Interviewer: A phenylalanine on a loop, flanked by helices, marks this site on cell division protein ZapA from Clostridia. Every structure and binding effect we discuss is predicted by computation, and none is measured.

The target sequence is: MEKNKVKVTIAGVDYALTTEETPEYTTMLAAEIDEKMKELRAVNPFISTNQAAVLIALDYANSAKKAEQSADNLRAQIKDYLEDASQSKSERDFYKREIDRLKTEQKAGAAQINLFSSEKEPDSAK

The starting minibinder, 77 residues long, is: SRGRVRVRIGPGGVVVAVEVETDNPRAQRLLRYLQLYIALYLARVDDDDDDDEERERFMLSVRATLREIRRLARASA

The predicted pose of the binder on its target:
């Protein structure tokens, strides 16, 4: 894989990064972090840059864990829905075959009666 | 109770917990930052000698951050 060299600035400090991600994506991440650093420092002027970075990192880590847990829950739910849908399809197919069988029996009885009570109709009329 | 703030005070008049009821995303993010900041301070104070200047700086930080959280929570989305 080709690696990209990207220069970013976070909290007034320049970093030369080497990454497999695009320069645009890497710059976007750095800008997002820089904006959060600025917001936190503006609201809380007594916090150091190190403390702000640690708080932001912990918050990102927590959000990533929660997102992973949510993805796992959704995958389990989708699996359950697919199993339920497969079961419902099997039941529908069974009942469809049973209905078709009953219709065939009903038509056979009706056709026999028609032979004695009215002009015979061609079976080609479907 | 939108915007409700609950603060718990521990030994030495130090804030040890903060809860804020809010649907405002910025307020929620700042609250998470504040709760982590408090936890990190308390973990270190338990291990080291107490510093009056550091405690004052901590309480100023909590107060400033909580003021903004309350402002955002009252404006709630």
């Amino acid at each position: 894989m080709e690696k990209n060299k990207v220069k970013v600035t976070i909290a007034g400090v320049d970093y030369a990064l080497t990454t497999e991600e695009t320069p645009e994506y890497t710059t976007m991440l750095a800008a997002e972090i820089d904006e959060k650093m600025k917001e936190l420092r503006a609201v809380n002027p007594f916090i150091s840059t190190n403390q702000a970075a640690v708080l932001i990192a912990l918050d990102y880590a927590n959000s990533a864990k929660k997102a992973e847990q949510s993805a796992d829950n959704l995958r389990a739910q989708i699996k359950d829905y697919l199993e339920d849908a497969s079961q419902s399809k099997s039941e529908r197919d069974f009942y469809k075959r049973e209905i078709d069988r009953l219709k065939t029996e009903q038509k056979a009885g009706a056709a026999q009666i028609n032979l004695f009570s009215s002009e015979k109709e061609p079976d080609s009329a479907k | 109770s939108r915007g409700r703030v609950r603060v718990r005070i521990g030994p030495g008049g130090v804030v040890v917990a903060v809860e804020v009821e809010t649907d405002n995303p910025r307020a929620q993010r700042l609250l998470r930052y504040l709760q982590l900041y408090i936890a990190l301070y308390l973990a270190r104070v338990d291990d080291d000698d107490d510093d009056d200047e550091e405690r004052e700086r901590f309480m100023l930080s909590v107060r400033a951050t909580l003021r903004e959280i309350r402002r955002l929570a009252r404006a709630s989305a």

What happens when binder Tyr33 goes to Gln and Arg57 to Tyr?

Designer: Tyr33, on the binder's first helix, lies against target Leu40, Leu55, Ile56 and Asp59. Arg57, on the second, touches that loop phenylalanine, Phe46. The pair is predicted to be deleterious, leaving no reliable binding pose. Losing the ring at position 33 may be responsible, but this mutant cannot separate the mutations.

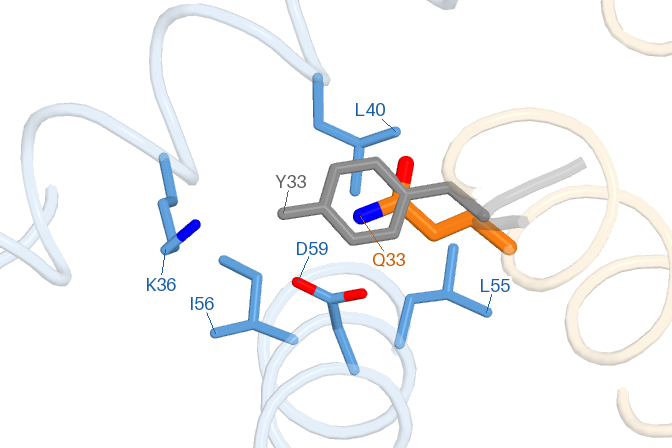
Binder Tyr33 to Gln, with the old side chain gray, the new one orange, and target Lys36, Leu40, Leu55, Ile56 and Asp59 blue. Only one of the repeated predictions is pictured each time, with dashes for its possible hydrogen bonds; the discussion ignores those that don't recur across predictions.

Interviewer: And binder Arg57 to Trp alone, beside target Phe46?

Designer: That is predicted to be neutral, so the starting design remains the running best. Tryptophan also rests on Phe46, apparently offering no more than arginine's long stem does.

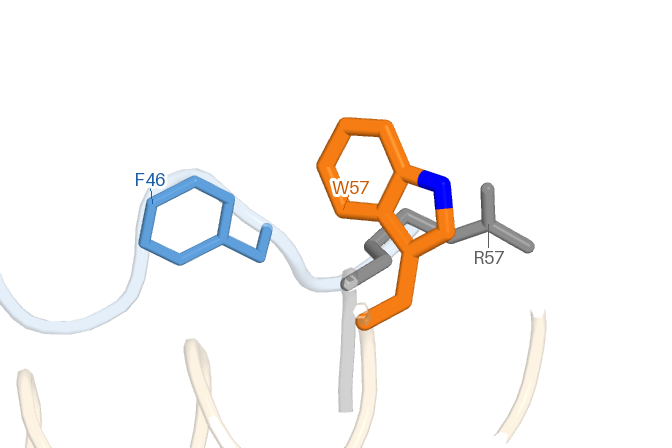
Binder Arg57 to Trp beside target Phe46.

Interviewer: Binder Arg32, on the first helix, forms a salt bridge with target Asp59. What about Arg32 to Asp?

Designer: The predicted effect is deleterious, and the binder cannot be placed with confidence. The mutation probably replaces an attraction with repulsion between carboxylates.

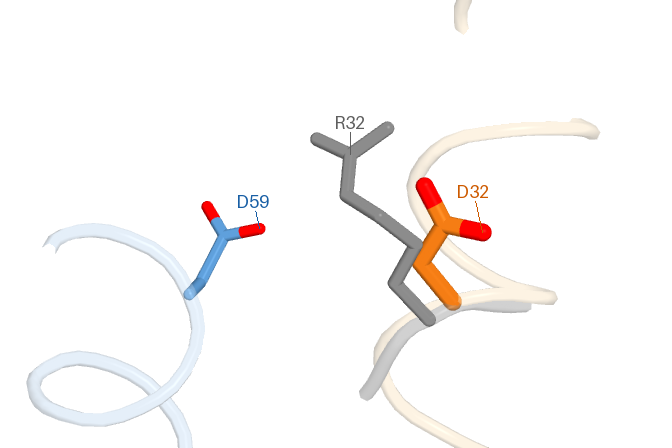
Binder Arg32 to Asp with target Asp59.

Interviewer: Suppose the binder's second helix takes Ser61 to Met and Ala64 to Ile.

Designer: Ser61 hydrogen-bonds to target Asn44, and Ala64 just grazes target Val43. Together the mutations are predicted to be neutral and are not kept. Met61 lies against target Asn44 and Phe46, Ile64 reaches Phe46, and binder Leu36 picks up target Asp59. The added packing may only offset the lost hydrogen bond.

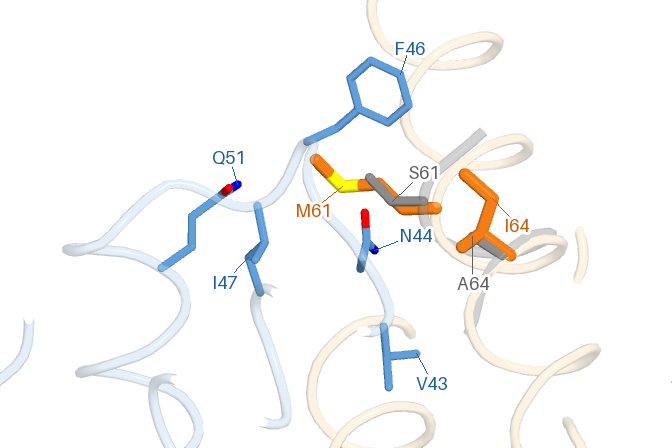
Binder Ser61 to Met and Ala64 to Ile, with target Val43, Asn44, Phe46, Ile47 and Gln51.

Interviewer: Further along that helix, Glu68 leans on target Val43. How does Glu68 to Tyr fare?

Designer: It is predicted to be neutral, leaving the running best unchanged. Tyrosine keeps the Val43 contact, which suggests that the negative charge is dispensable here.

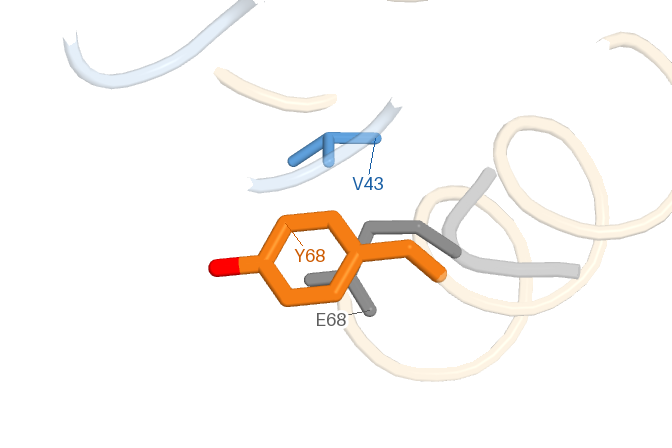
Binder Glu68 to Tyr beside target Val43.

Interviewer: And Glu68 to Asp, at the same contact?

Designer: This one is predicted to be deleterious, with no dependable pose. Aspartate keeps the charge but is a carbon shorter. Since tyrosine is tolerated, reaching target Val43 seems to be what matters.

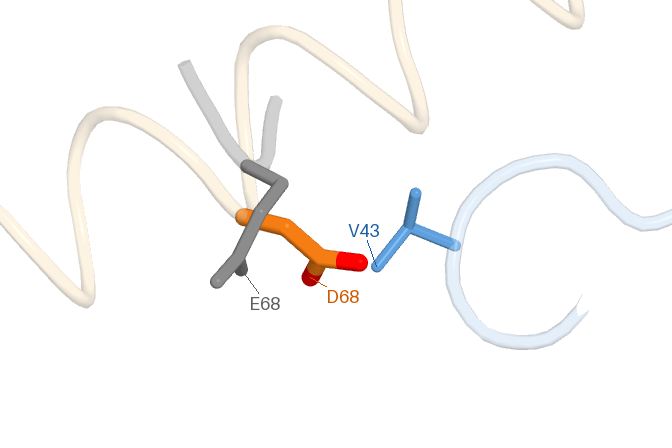
Binder Glu68 to Asp beside target Val43.

Interviewer: What does binder Arg32 to Val do, at the salt bridge to target Asp59?

Designer: Valine is predicted to be deleterious, and no convincing complex emerges. It is uncharged, so repulsion cannot be the whole story at this position. Loss of the salt bridge would explain both valine and aspartate.

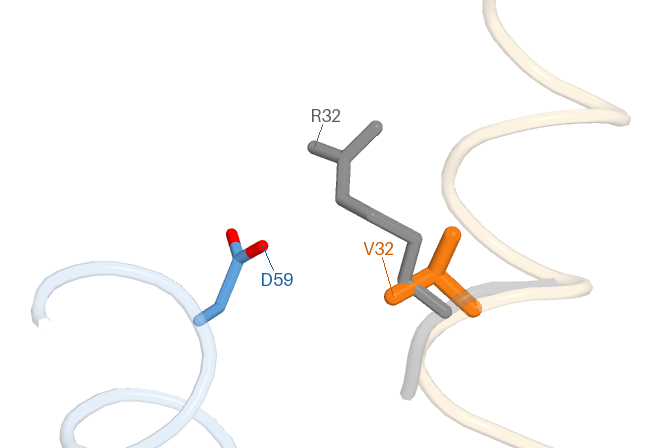
Binder Arg32 to Val with target Asp59.

Interviewer: Leu30, on the binder's first helix, touches target Val43. What comes of Leu30 to Val?

Designer: The mutation is predicted to be deleterious, leaving the binder's placement uncertain. Valine is still hydrophobic, but it is shorter and less comfortable in a helix, and either could loosen this contact.

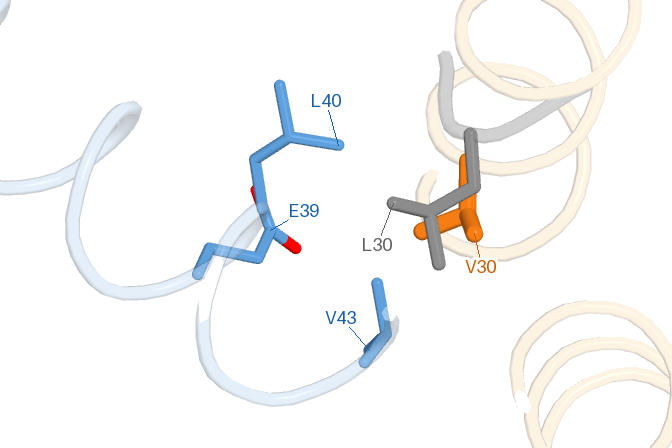
Binder Leu30 to Val with target Glu39, Leu40 and Val43.

Interviewer: How about binder Arg26 to Asn together with Arg57 to Phe?

Designer: Arg26, on the first helix, makes a salt bridge with target Glu39, while Arg57 rests on target Phe46. The combination is predicted to be deleterious and yields no trustworthy pose. Position 57 tolerates aromatic tryptophan, so I suspect the lost bridge, though neither mutation is isolated.

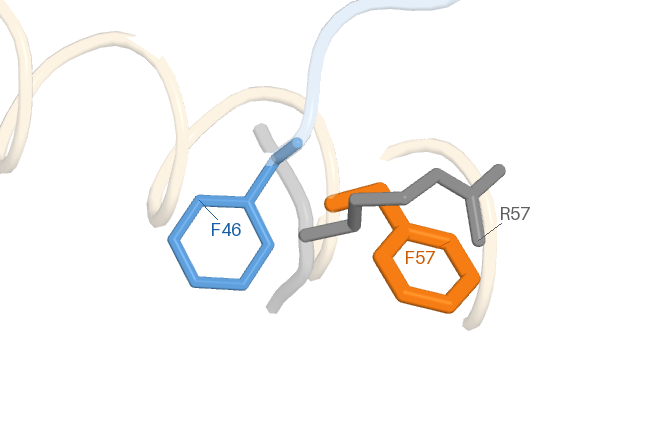
Binder Arg57 to Phe beside target Phe46.

Interviewer: Back at the binder's partner for target Asp59, what about Arg32 to Ile?

Designer: It is predicted to be deleterious, again without a settled pose. Isoleucine offers more hydrophobic surface than valine, but that apparently cannot replace a long, positively charged side chain.

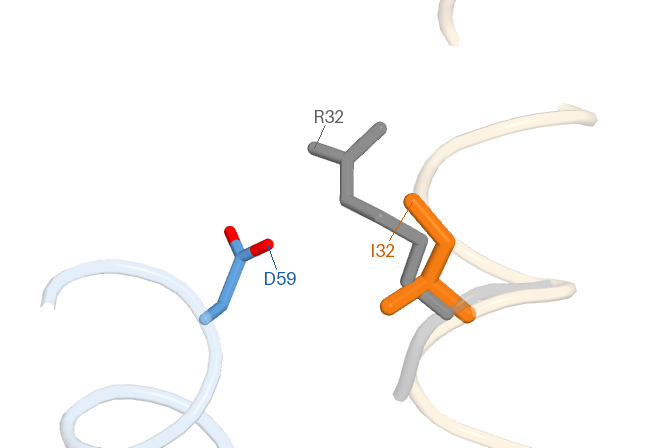
Binder Arg32 to Ile with target Asp59.

Interviewer: Take binder Arg26 to Ser with Arg57 to Glu, where the arginines meet target Glu39 and Phe46, respectively.

Designer: That mutant is predicted to be deleterious, and its pose is too uncertain to read contacts from. Both mutants lacking Arg26 give up its salt bridge, a plausible common cause, but both also alter position 57.

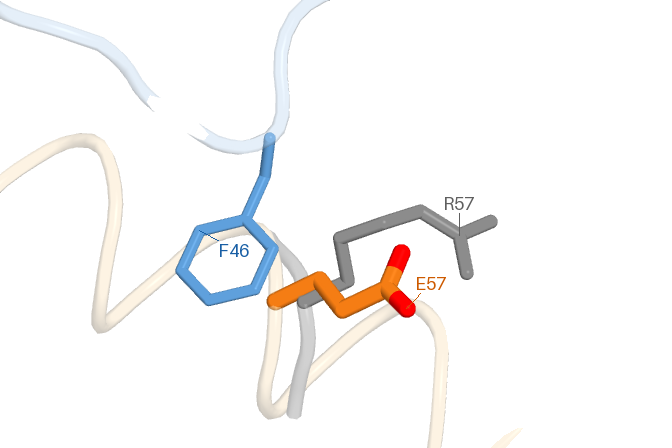
Binder Arg57 to Glu beside target Phe46.

Interviewer: What if the binder's first helix takes Arg32 to Gln and Tyr37 to Leu?

Designer: Arg32 pairs with target Asp59, and Tyr37 covers target Ile47 and Leu55. The predicted result is deleterious, with no clear bound arrangement. Glutamine cannot form a salt bridge, which fits the other replacements of Arg32, although Leu37 may contribute too.

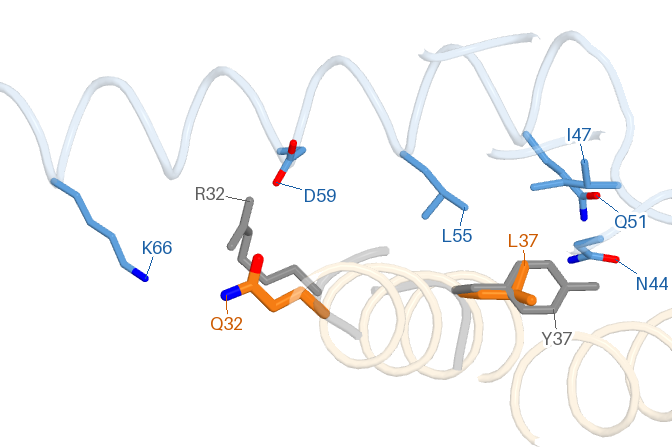
Binder Arg32 to Gln and Tyr37 to Leu, with target Asn44, Ile47, Gln51, Leu55, Asp59 and Lys66.

Interviewer: And binder Arg57 to Met, at the contact with target Phe46?

Designer: Methionine is predicted to be neutral, so the starting design is still the running best. It lies against Phe46 as arginine and tryptophan do, suggesting that this contact depends on nonpolar surface more than charge.

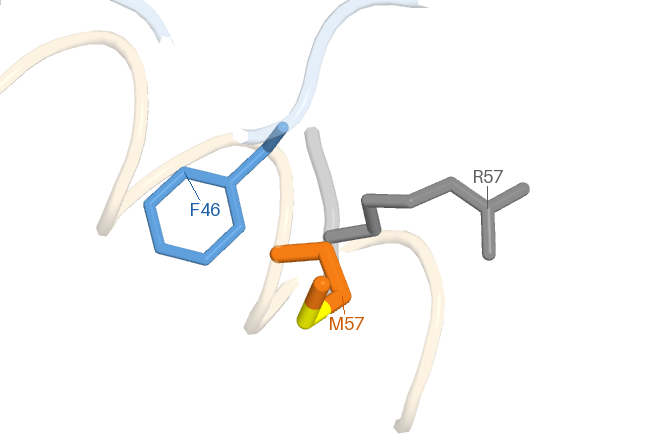
Binder Arg57 to Met beside target Phe46.

Interviewer: Binder Leu36, on the first helix, touches target Leu58. What follows from Leu36 to Ile?

Designer: It is predicted to be beneficial, and the mutant becomes the running best. Ile36 keeps target Leu58 and adds Leu55 and Asp59, while the binder's own Leu40 now meets target Leu58. The two side chains are isomers, so the gain probably comes from shape, with branching nearer the backbone fitting this target helix better.

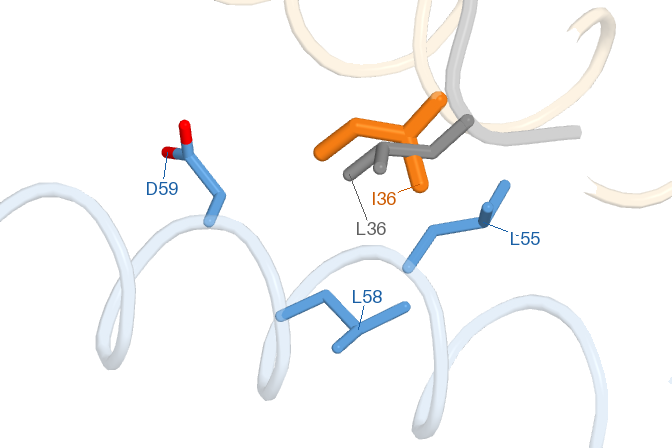
Binder Leu36 to Ile with target Leu55, Leu58 and Asp59.

Interviewer: On that background, what about Ile9 to Arg, on the binder's first strand, where isoleucine has no lasting contact with the target?

Designer: The mutation is predicted to be beneficial and joins Ile36 in the running best. Arg9 makes no consistent contact either, so the interface does not explain the result.

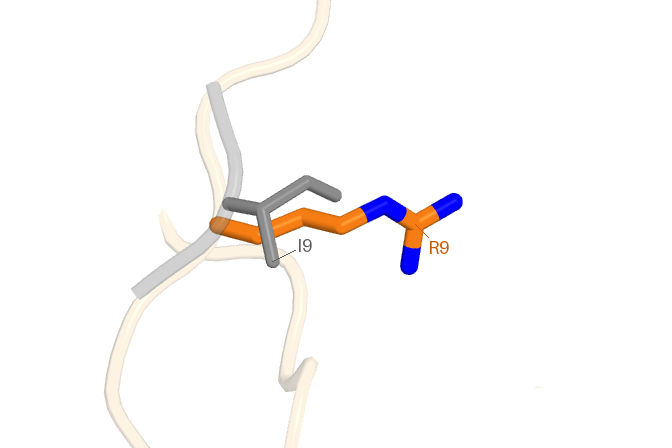
Binder Ile9 to Arg, with no target residue close enough to draw.

Interviewer: Binder Tyr37 still sits against target Ile47 and Leu55. How does Tyr37 to Ala turn out?

Designer: Its predicted effect is neutral, and the running best keeps tyrosine. Alanine retains Leu55 but loses Ile47, so the large ring seems to bring little net benefit.

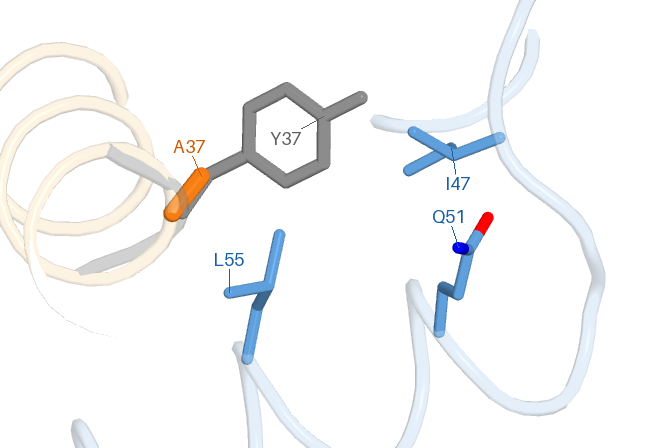
Binder Tyr37 to Ala with target Ile47, Gln51 and Leu55.

Interviewer: And Tyr37 to Ala combined with Thr65 to Met, on the binder's second helix, where threonine touches target Val43?

Designer: Together they are predicted to be beneficial, and both enter the running best. Ala37 again touches target Leu55, while Met65 trades Val43 for target Leu40 and Asn44. Because Ala37 alone is neutral, the gain points to methionine, whose flexible chain can reach further across the target. It may need the room that alanine leaves, since no mutant has Met65 without it.

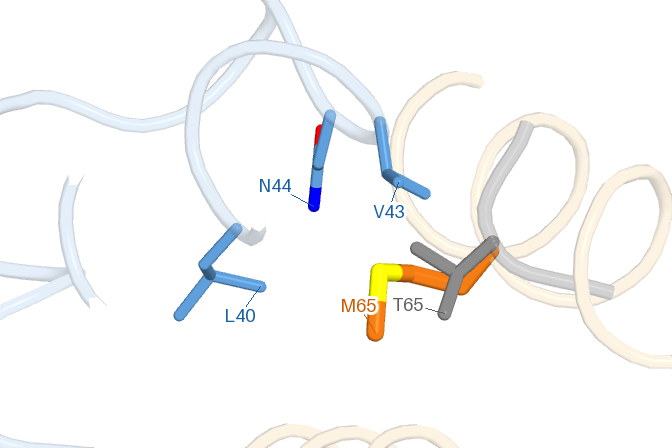
Binder Thr65 to Met with target Leu40, Val43 and Asn44.

Interviewer: Binder Tyr33 now contacts target Leu40, Ile56 and Asp59. What about Tyr33 to Val?

Designer: That is predicted to be deleterious, so tyrosine stays. Valine touches target Leu40 and Leu55 but misses Ile56 and Asp59. It is probably too small to span the patch that the ring covers, and the earlier glutamine lacks that broad surface too.

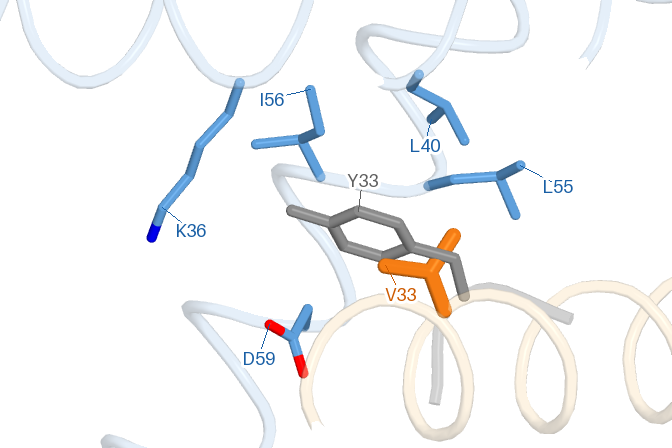
Binder Tyr33 to Val with target Lys36, Leu40, Leu55, Ile56 and Asp59.

Interviewer: Which design is best overall?

Designer: The one carrying Ile9 to Arg, Leu36 to Ile, Tyr37 to Ala and Thr65 to Met. It is predicted to be far better than the start, and its interface is modelled with confidence.

Its sequence is: SRGRVRVRRGPGGVVVAVEVETDNPRAQRLLRYLQIAIALYLARVDDDDDDDEERERFMLSVRAMLREIRRLARASA

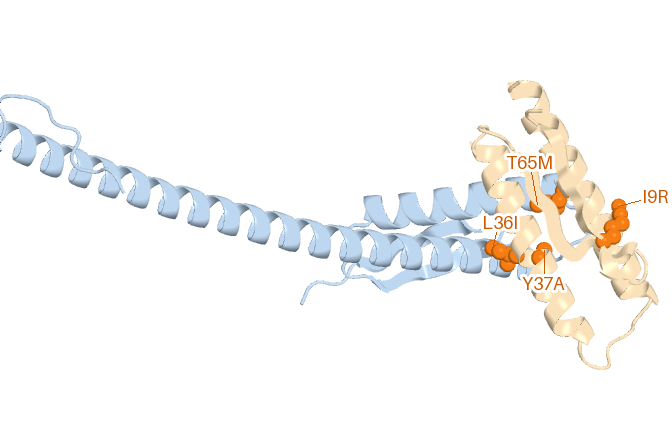
The whole final complex, with the target pale blue, the binder pale orange, and side chains that differ from the start as orange spheres.

Interviewer: So what does this target want from a binder?

Designer: The predictions favor arginines facing its acidic residues: binder Arg32 for target Asp59, and binder Arg26 and Arg29 for target Glu39. The case for Arg32 is strongest, since Arg26 changes only alongside other mutations and Arg29 never changes.

Against the target's hydrophobic Leu40, Leu55, Ile56 and Leu58, they favor a binder with a broad aromatic ring at 33, isoleucine at 36, and methionine at 65 paired with alanine at 37. At the target's loop, binder Arg57, Leu60 and Ala64 surround Phe46, with Arg57 also hydrogen-bonding to its backbone, and binder Ser61 hydrogen-bonds to target Asn44. Binder positions 57 and 68 appear to accept other side chains long enough to keep their contacts. Arg9 is favored for reasons the contacts do not reveal.

The predictions argue against removing the salt bridges or shortening the binder's side chains at 30, 33 and 68, even when the replacement looks chemically conservative.